Fitting an antibody to a CARD domain-containing protein from Ignisphaera aggregans

How does an antibody grip a surface where acids and bases sit side by side? On this CARD domain-containing protein from Ignisphaera aggregans, the largely helical site mixes glutamates, lysines and arginines with a few nonpolar residues, so a charge that attracts one neighbor may repel the next.

Target sequence: MVKRKRDRLSILFDILKALSEEPQNPTKLAVLVNMPYDRLKKILDELVEKGLLQYEEQGRVRIYSLSKDGCKVYEELRRVRKVLQDYGLLD

Starting antibody Fv: VH: EVQLVESGGGLVQPGGSLRLSCAASGFTFSDYWMVWVRQAPGKGLEWVAFISPYADVTYYADTMKGRFTISRDNSKNTLYLQMNSLRAEDTAVYYCTRESKDKDILDVWGQGTLVTVSS VL: DIQMTQSPSSLSASVGDRVTITCSASSSVDNVYWYQQKPGKSPKPWIYRTSNLESGVPSRFSGSGSGTDFTLTISSLQPEDFATYYCQHEYNMRYTFGQGTKVEIK

This is the structural model for those sequences.
């Protein structure tokens, strides 16, 4: 059982969940997922490269959102988490 | 036959609220991304909102954020649009439409329901 | 945001004329989608992924383009082609339509 730090899947889920509600700039996203900006930036770059996120530039700031593939991953993760919660295996 | 039928439009005063419904039939509703698009009289098409098959992802046009809520009930094959704090510029025909799974085009449209926001 | 600008806003042409409608994106896009709408009716899907005709669309219609510039062409205009045509693009789960091009038959 995870005791102190989020594993990579939980971090991915937190990012996707925050973006499922609306597109976000990286400063707000860092607060929403409780993560230092420099660490978040590397993860966002990876997720864009893998096609799960996309962004547009608004002035000097990037606004991130889910891609369709990111939406699919998030919906599948939500379904799996709900099943495990129904069995009492997740909070 | 694949069909979408909107209802719930009407005359409402500025600041008022209205809930639109869209009844789906002839296809597996829970498999599809659903979209609201509106058209002001004599004007072009404007996207309003988008919802994923299980309602876990919703996105809105910037001008509708905080005022409109898209939702769905897959057990009733129904899409909804809750509109609050209505303004004169929200006067339009509201279309319910479905995104094709493999072509990414909005392939099925309802007939539209008219919302008029006027004093 | 990507803006889609159609040209012309309206046109009048004779049966048999070749008609070209343009759709310009404010920055490069992968594909555009076209819809036909007749007065008092809902839009119909017409061309998907820039150049692919939807089922039932006559072969006199074609779509082409890349980058920022896209076209819908009617090789020989027929009376039933009188309609408004919209281009559309989806990016970042945001749907953007052009303002429309109204085609009238002389």
């Amino acid at each position: 059982m995870v005791k102190r730090k989020r594993d990579r899947l939980s971090i991915l889920f937190d990012i996707l969940k925050a973006l499922s509600e609306e597109p976000q700039n990286p400063t707000k996203l860092a607060v929403l997922v409780n993560m230092p900006y420099d660490r978040l930036k590397k993860i966002l770059d990876e997720l864009v490269e893998k096609g799960l996120l996309q962004y547009e530039e608004q002035g000097r700031v990037r606004i991130y959102s889910l891609s369709k593939d990111g939406c699919k991953v998030y919906e599948e993760l939500r379904r799996v988490r709900k099943v495990l919660q129904d069995y009492g295996l997740l909070d | 036959e694949v069909q979408l039928v909107e209802s719930g439009g009407g005359l409402v005063q500025p600041g008022g609220s209205l809930r639109l419904s869209c009844a789906a039939s002839g296809f597996t509703f829970s498999d599809y991304w659903m979209v609201w698009v509106r058209q002001a009289p004599g004007k072009g098409l404007e996207w309003v909102a988008f919802i994923s098959p299980y309602a876990d992802v919703t996105y809105y046009a910037d001008t509708m954020k905080g005022r409109f809520t898209i939702s769905r009930d897959n057990s009733k094959n129904t899409l909804y649009l809750q509109m609050n704090s209505l303004r004169a510029e929200d006067t339009a025909v509201y279309y319910c439409t479905r995104e094709s799974k493999d072509k990414d085009i909005l392939d099925v449209w309802g007939q539209g329901t008219l919302v008029t926001v006027s004093s | 945001d990507i803006q889609m600008t159609q040209s012309p806003s309206s046109l009048s042409a004779s049966v048999g004329d070749r008609v070209t409608i343009t759709c310009s994106a404010s920055s490069s896009v992968d594909n555009v989608y076209w819809y036909q709408q007749k007065p008092g009716k809902s839009p119909k899907p017409w061309i998907y992924r820039t150049s692919n005709l939807e089922s039932g669309v006559p072969s006199r219609f074609s779509g082409s383009g890349s980058g920022t510039d896209f076209t819908l062409t009617i090789s020989s205009l027929q009376p039933e082609d009188f309609a408004t045509y919209y281009c559309q693009h989806e990016y970042n789960m945001r749907y953007t339509f052009g303002q429309g091009t109204k085609v009238e038959i002389k």

HC and LC mark the antibody's heavy and light chains, each numbered sequentially. All structures and outcomes here come from computation, not measurement.

1. Q: True or false: changing HC aspartate 56 to glutamate and LC arginine 94 to threonine loosens binding. A: True, predicted binding is weaker than at the start. In CDR-H2, HC Asp56 forms a salt bridge with target Arg78 beside target Glu75, while LC Arg94 only grazes target Pro23. The mutant cannot be placed reliably, so the cause stays open.

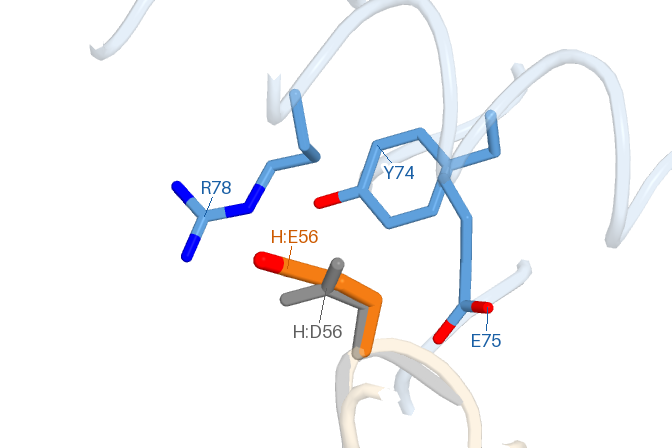
HC aspartate 56 (gray) to glutamate (orange), overlaid on the earlier pose, with target Tyr74, Glu75 and Arg78 (blue). The close-ups each come from a single predicted structure, whose polar contacts are dashed; a bond that most other predictions lack is treated as absent in the text.

2. Q: Up, down or flat: how does HC tyrosine 54 to aspartate affect binding? A: Down, as modelled. The tyrosine lies against target Glu75 and Arg79. The mutant's pose is uncertain, but losing that ring and adding an acid near Glu75 could both hurt.

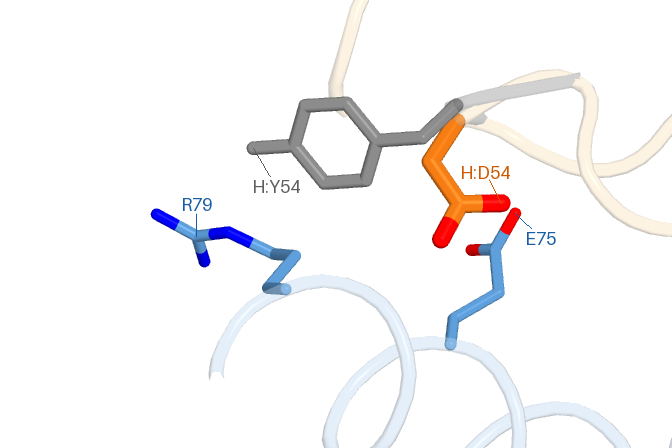
HC tyrosine 54 to aspartate, overlaid on the earlier pose, with target Glu75 and Arg79.

3. Q: What does HC aspartate 56 to tyrosine do? A: It strengthens predicted binding, and this mutant becomes the current lead. Tyrosine gives up the salt bridge but still rests against target Tyr74, Glu75 and Arg78. Relief from repulsion by Glu75 may outweigh the loss in this background.

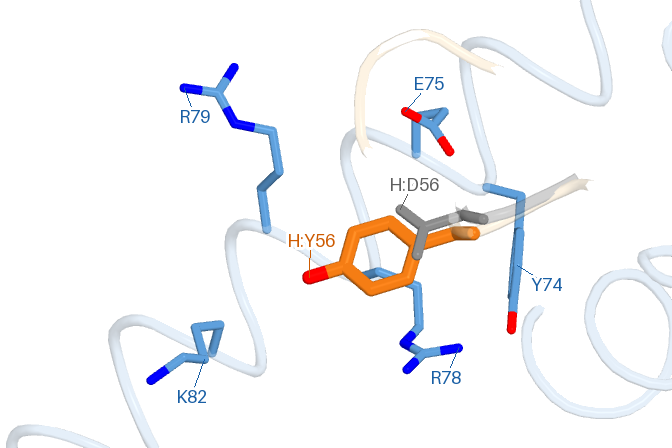
HC aspartate 56 to tyrosine, with target Tyr74, Glu75 and Arg78.

4. Q: Before ordering it, should we expect harm from a mutant with HC tyrosine 54 to leucine, tyrosine 56 to valine, valine 57 to leucine and glutamate 99 to aspartate? A: Yes, predicted binding suffers badly. No dependable pose emerges. Removing both rings that lean on target Glu75 is a plausible cause, though four simultaneous replacements prevent firm blame.

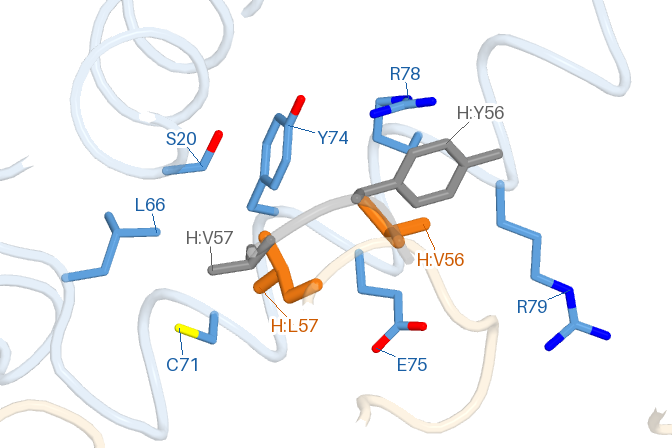
HC tyrosine 56 to valine and valine 57 to leucine, with target Ser20, Cys71, Tyr74 and Glu75.

5. Q: Does combining HC serine 52 to asparagine, valine 57 to asparagine and tyrosine 59 to phenylalanine with LC arginine 94 to lysine weaken binding? A: Yes, greatly, in the prediction. In the current lead, HC Ser52 hydrogen-bonds to target Glu75, HC Tyr59 bonds to the backbone of target Leu19, and HC Val57 covers target Cys71 and Tyr74. All could be disturbed, but the mutant's placement is unresolved.

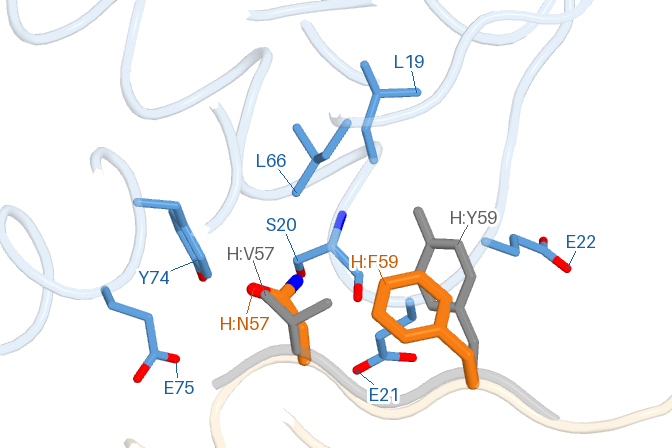
HC tyrosine 59 to phenylalanine and valine 57 to asparagine, overlaid on the earlier pose, with target Leu19, Ser20 and Tyr74.

6. Q: True or false: HC tyrosine 56 to histidine, threonine 58 to glutamate and tyrosine 59 to phenylalanine, plus LC asparagine 92 to aspartate, loosen binding. A: True, by a wide computed margin. HC Thr58 sits near target Glu21, and LC Asn92 hydrogen-bonds to target Glu56 and Ser65. Both new acids may therefore meet repulsion, though there is no trustworthy pose to confirm it.

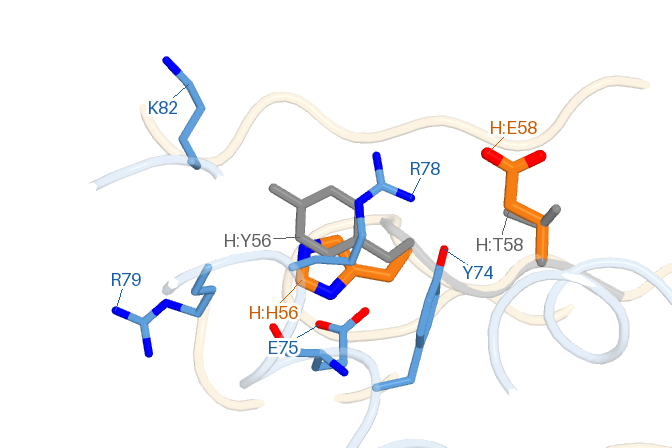
HC tyrosine 56 to histidine and threonine 58 to glutamate, overlaid on the earlier pose, with target Tyr74, Glu75 and Arg78.

7. Q: Up, down or flat for LC arginine 94 to isoleucine? A: Predicted binding is flat, so the current lead stays. Arginine merely brushes target Pro23 and isoleucine finds no lasting contact, suggesting that this position contributes little.

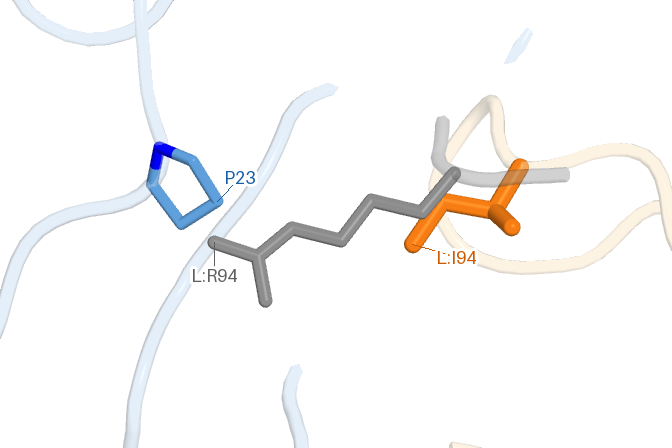
LC arginine 94 to isoleucine, with target Pro23.

8. Q: What do HC alanine 55 to glycine and glutamate 99 to aspartate do? A: They strengthen modelled binding, and both carry forward. HC Gly55 still only skims target Glu75, and the shorter acid in CDR-H3 keeps the salt bridge to target Lys68. HC Val57 and Tyr59 gain contacts with target Leu66, so either replacement may help the loops settle.

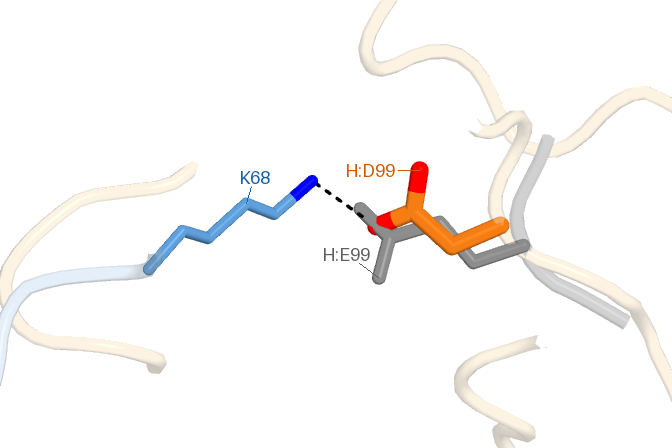
HC glutamate 99 to aspartate, with target Lys68.

9. Q: Before they go on the order sheet, do HC serine 52 to leucine and tyrosine 54 to phenylalanine hurt? A: Yes, computed binding suffers. Two hydroxyls disappear, along with side-chain hydrogen bonds to target Glu75 and Arg79. The new residues still touch that helix, but the pose shifts and HC Val57 leaves target Ser20 and Leu66. Nonpolar contact seems a poor substitute here.

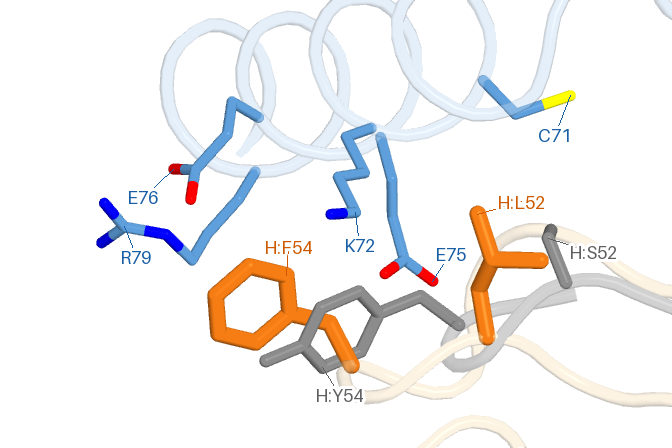
HC tyrosine 54 to phenylalanine and serine 52 to leucine, with target Cys71, Glu75, Glu76 and Arg79.

10. Q: Does HC aspartate 99 to glycine weaken binding? A: No, predicted binding is far stronger, making this the current lead. The salt bridge to target Lys68 vanishes and glycine has no stable contact, so local contacts do not explain the gain. The antibody may settle differently, since HC Gly55 gains a backbone hydrogen bond to target Glu75 and HC Tyr59 bonds to the backbone of target Ser20.

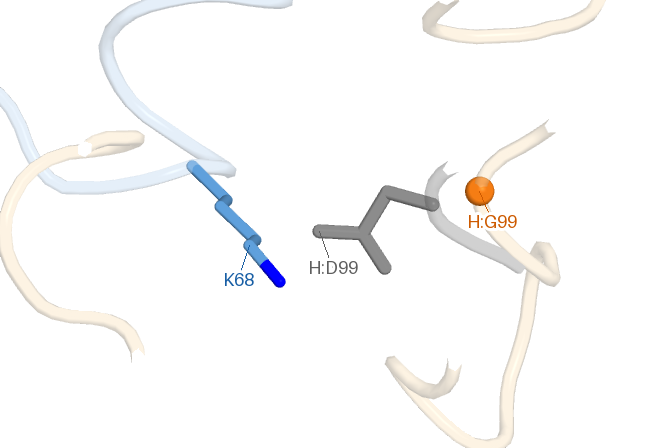
HC aspartate 99 to glycine, with target Lys68.

11. Q: True or false: HC proline 53 to alanine loosens binding. A: False; modelled binding is roughly equal, and the current lead stays. Unlike proline, alanine has a backbone NH, and a glancing contact with target Glu75 becomes a hydrogen bond. An extra bond need not bring a net gain.

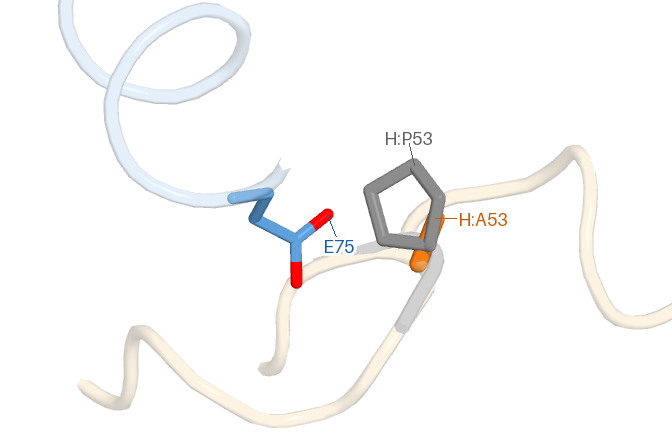
HC proline 53 to alanine, with target Glu75.

12. Q: Up, down or flat for HC serine 52 to tryptophan with tyrosine 56 to aspartate? A: Sharply down, by prediction. The mutant has no convincing pose. Because the starting design accommodates HC Asp56, suspicion falls more on tryptophan, which may be too bulky where serine bonds to target Glu75.

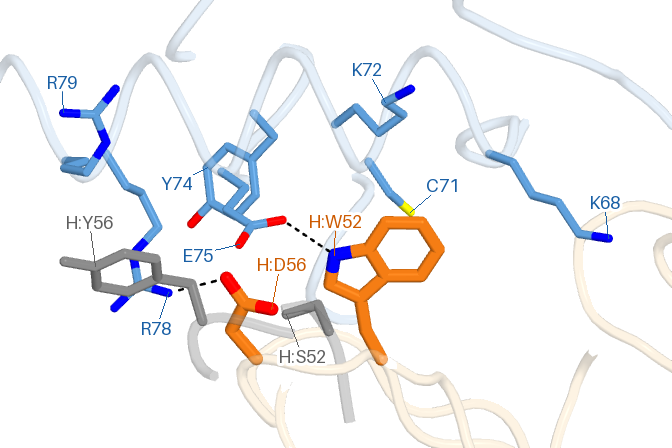
HC tyrosine 56 to aspartate and serine 52 to tryptophan, with target Cys71, Glu75 and Arg78.

13. Q: What do HC tryptophan 33 to phenylalanine, proline 53 to alanine, tyrosine 56 to aspartate and glycine 99 to aspartate do together? A: They strengthen predicted binding, and all four enter the current lead. HC Phe33 keeps tryptophan's contacts with target Lys68, Cys71 and Lys72, and the backbone of HC Ala53 bonds to target Glu75. The aspartates restore salt bridges to target Arg78 and Lys68. Removing each acid helps in earlier mutants, so their value probably depends on context, and no single replacement earns the credit.

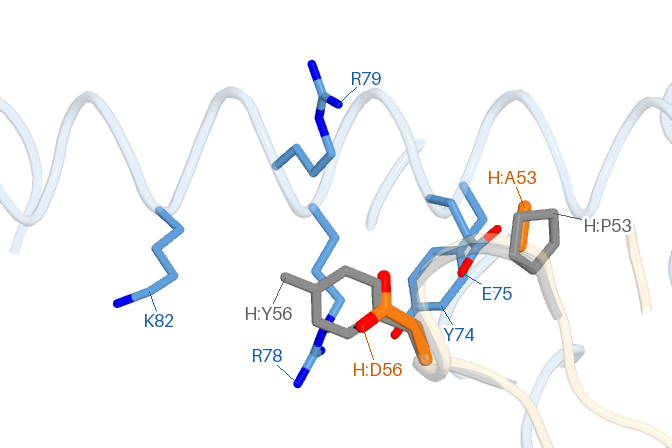
HC tyrosine 56 to aspartate and proline 53 to alanine, with target Glu75, Arg78 and Arg79.

14. Q: Before we order HC tyrosine 54 to tryptophan with glycine 55 to phenylalanine, does the pair hurt? A: Yes, expected binding declines. HC Phe55 adds packing against target Glu75, Arg78 and Arg79, but tryptophan loses tyrosine's hydrogen bonds to target Glu76 and Arg79. HC Asp56 also loses its backbone bond to target Glu75. The added bulk apparently cannot repay these losses.

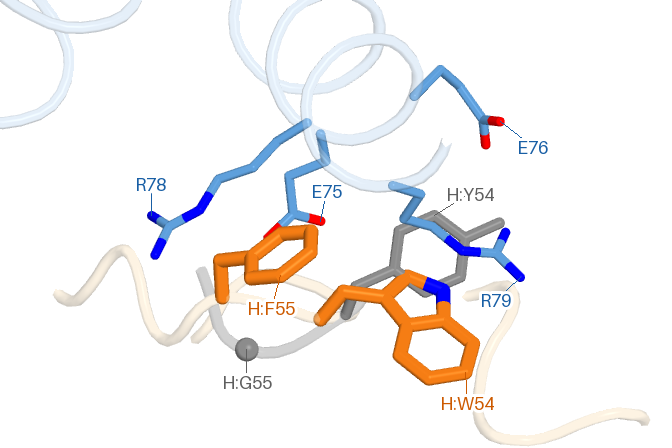
HC tyrosine 54 to tryptophan and glycine 55 to phenylalanine, with target Glu75, Glu76, Arg78 and Arg79.

15. Q: Do HC alanine 53 to threonine, tyrosine 59 to arginine and aspartate 104 to leucine, with LC glutamate 90 to alanine, weaken binding? A: Yes, as computed. HC Thr53 adds a hydrogen bond to target Glu75, while HC Arg59 keeps the bond to target Ser20 but not the packing. The likelier cost is losing the salt bridges from HC Asp104 and LC Glu90 to target Lys68, though neither is tested alone.

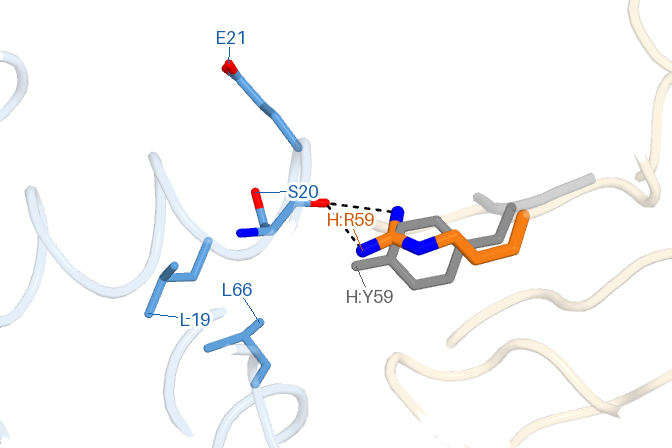
HC tyrosine 59 to arginine, with target Leu19, Ser20, Glu21 and Leu66.

16. Q: True or false: HC tyrosine 54 to glutamate with valine 57 to threonine loosens binding. A: True, modelled binding is weaker. Glutamate gains a salt bridge to target Arg79 but loses tyrosine's contacts with target Glu76, and threonine gives up target Tyr74. The new charge pair seems not to compensate.

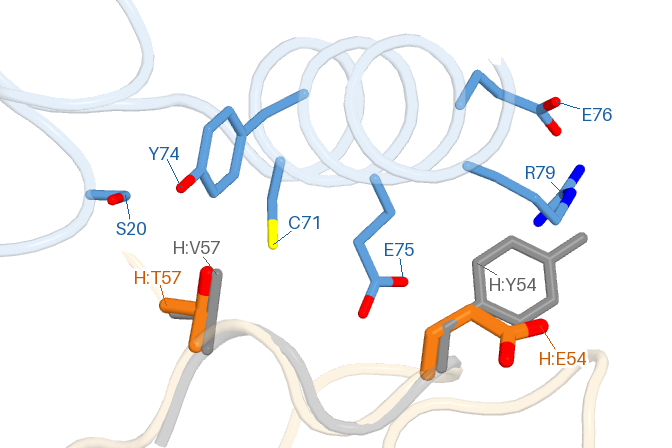
HC tyrosine 54 to glutamate and valine 57 to threonine, with target Cys71, Tyr74, Glu76 and Arg79.

The best design is mutant 13, which has a confidently modelled interface and is predicted to bind far better than the start. Its net replacements are HC tryptophan 33 to phenylalanine, proline 53 to alanine, alanine 55 to glycine and glutamate 99 to aspartate.

Final sequence: VH: EVQLVESGGGLVQPGGSLRLSCAASGFTFSDYFMVWVRQAPGKGLEWVAFISAYGDVTYYADTMKGRFTISRDNSKNTLYLQMNSLRAEDTAVYYCTRDSKDKDILDVWGQGTLVTVSS VL: DIQMTQSPSSLSASVGDRVTITCSASSSVDNVYWYQQKPGKSPKPWIYRTSNLESGVPSRFSGSGSGTDFTLTISSLQPEDFATYYCQHEYNMRYTFGQGTKVEIK

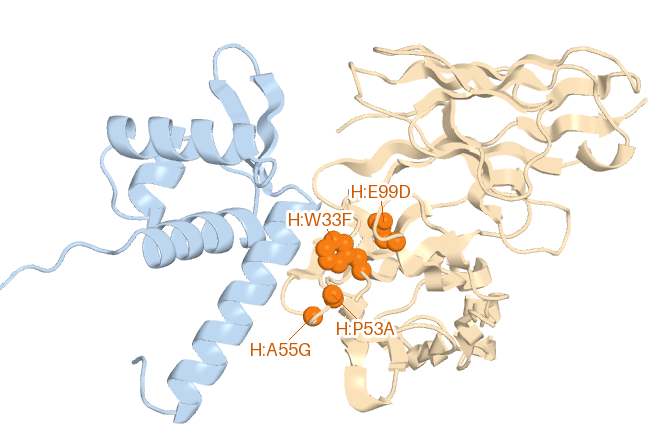
The final complex, with the target pale blue, the antibody pale orange and side chains differing from the start as orange spheres.

The predictions favor a CDR-H2 loop that holds target Glu75 through a small hydroxyl side chain, HC Ser52, and the backbone of HC residues 53 to 56. They favor tyrosine at HC 54, which both packs and hydrogen-bonds at target Glu76 and Arg79. Nonpolar HC Phe33, HC Val57 and LC Met93 cover target Cys71, while HC Tyr59 and LC Asn92 bond to target backbone. HC Asp99, HC Asp104 and LC Glu90 surround target Lys68.

Salt bridges are not automatically favored, since tyrosine at HC 56 and glycine at HC 99 each beat aspartate in an earlier background. The predictions argue against an acid at HC 54 and, less certainly because the replacements come in groups, against bulk at HC 52 or 55, polar residues at HC 57, replacing HC Tyr59, and stripping several acids from around target Lys68.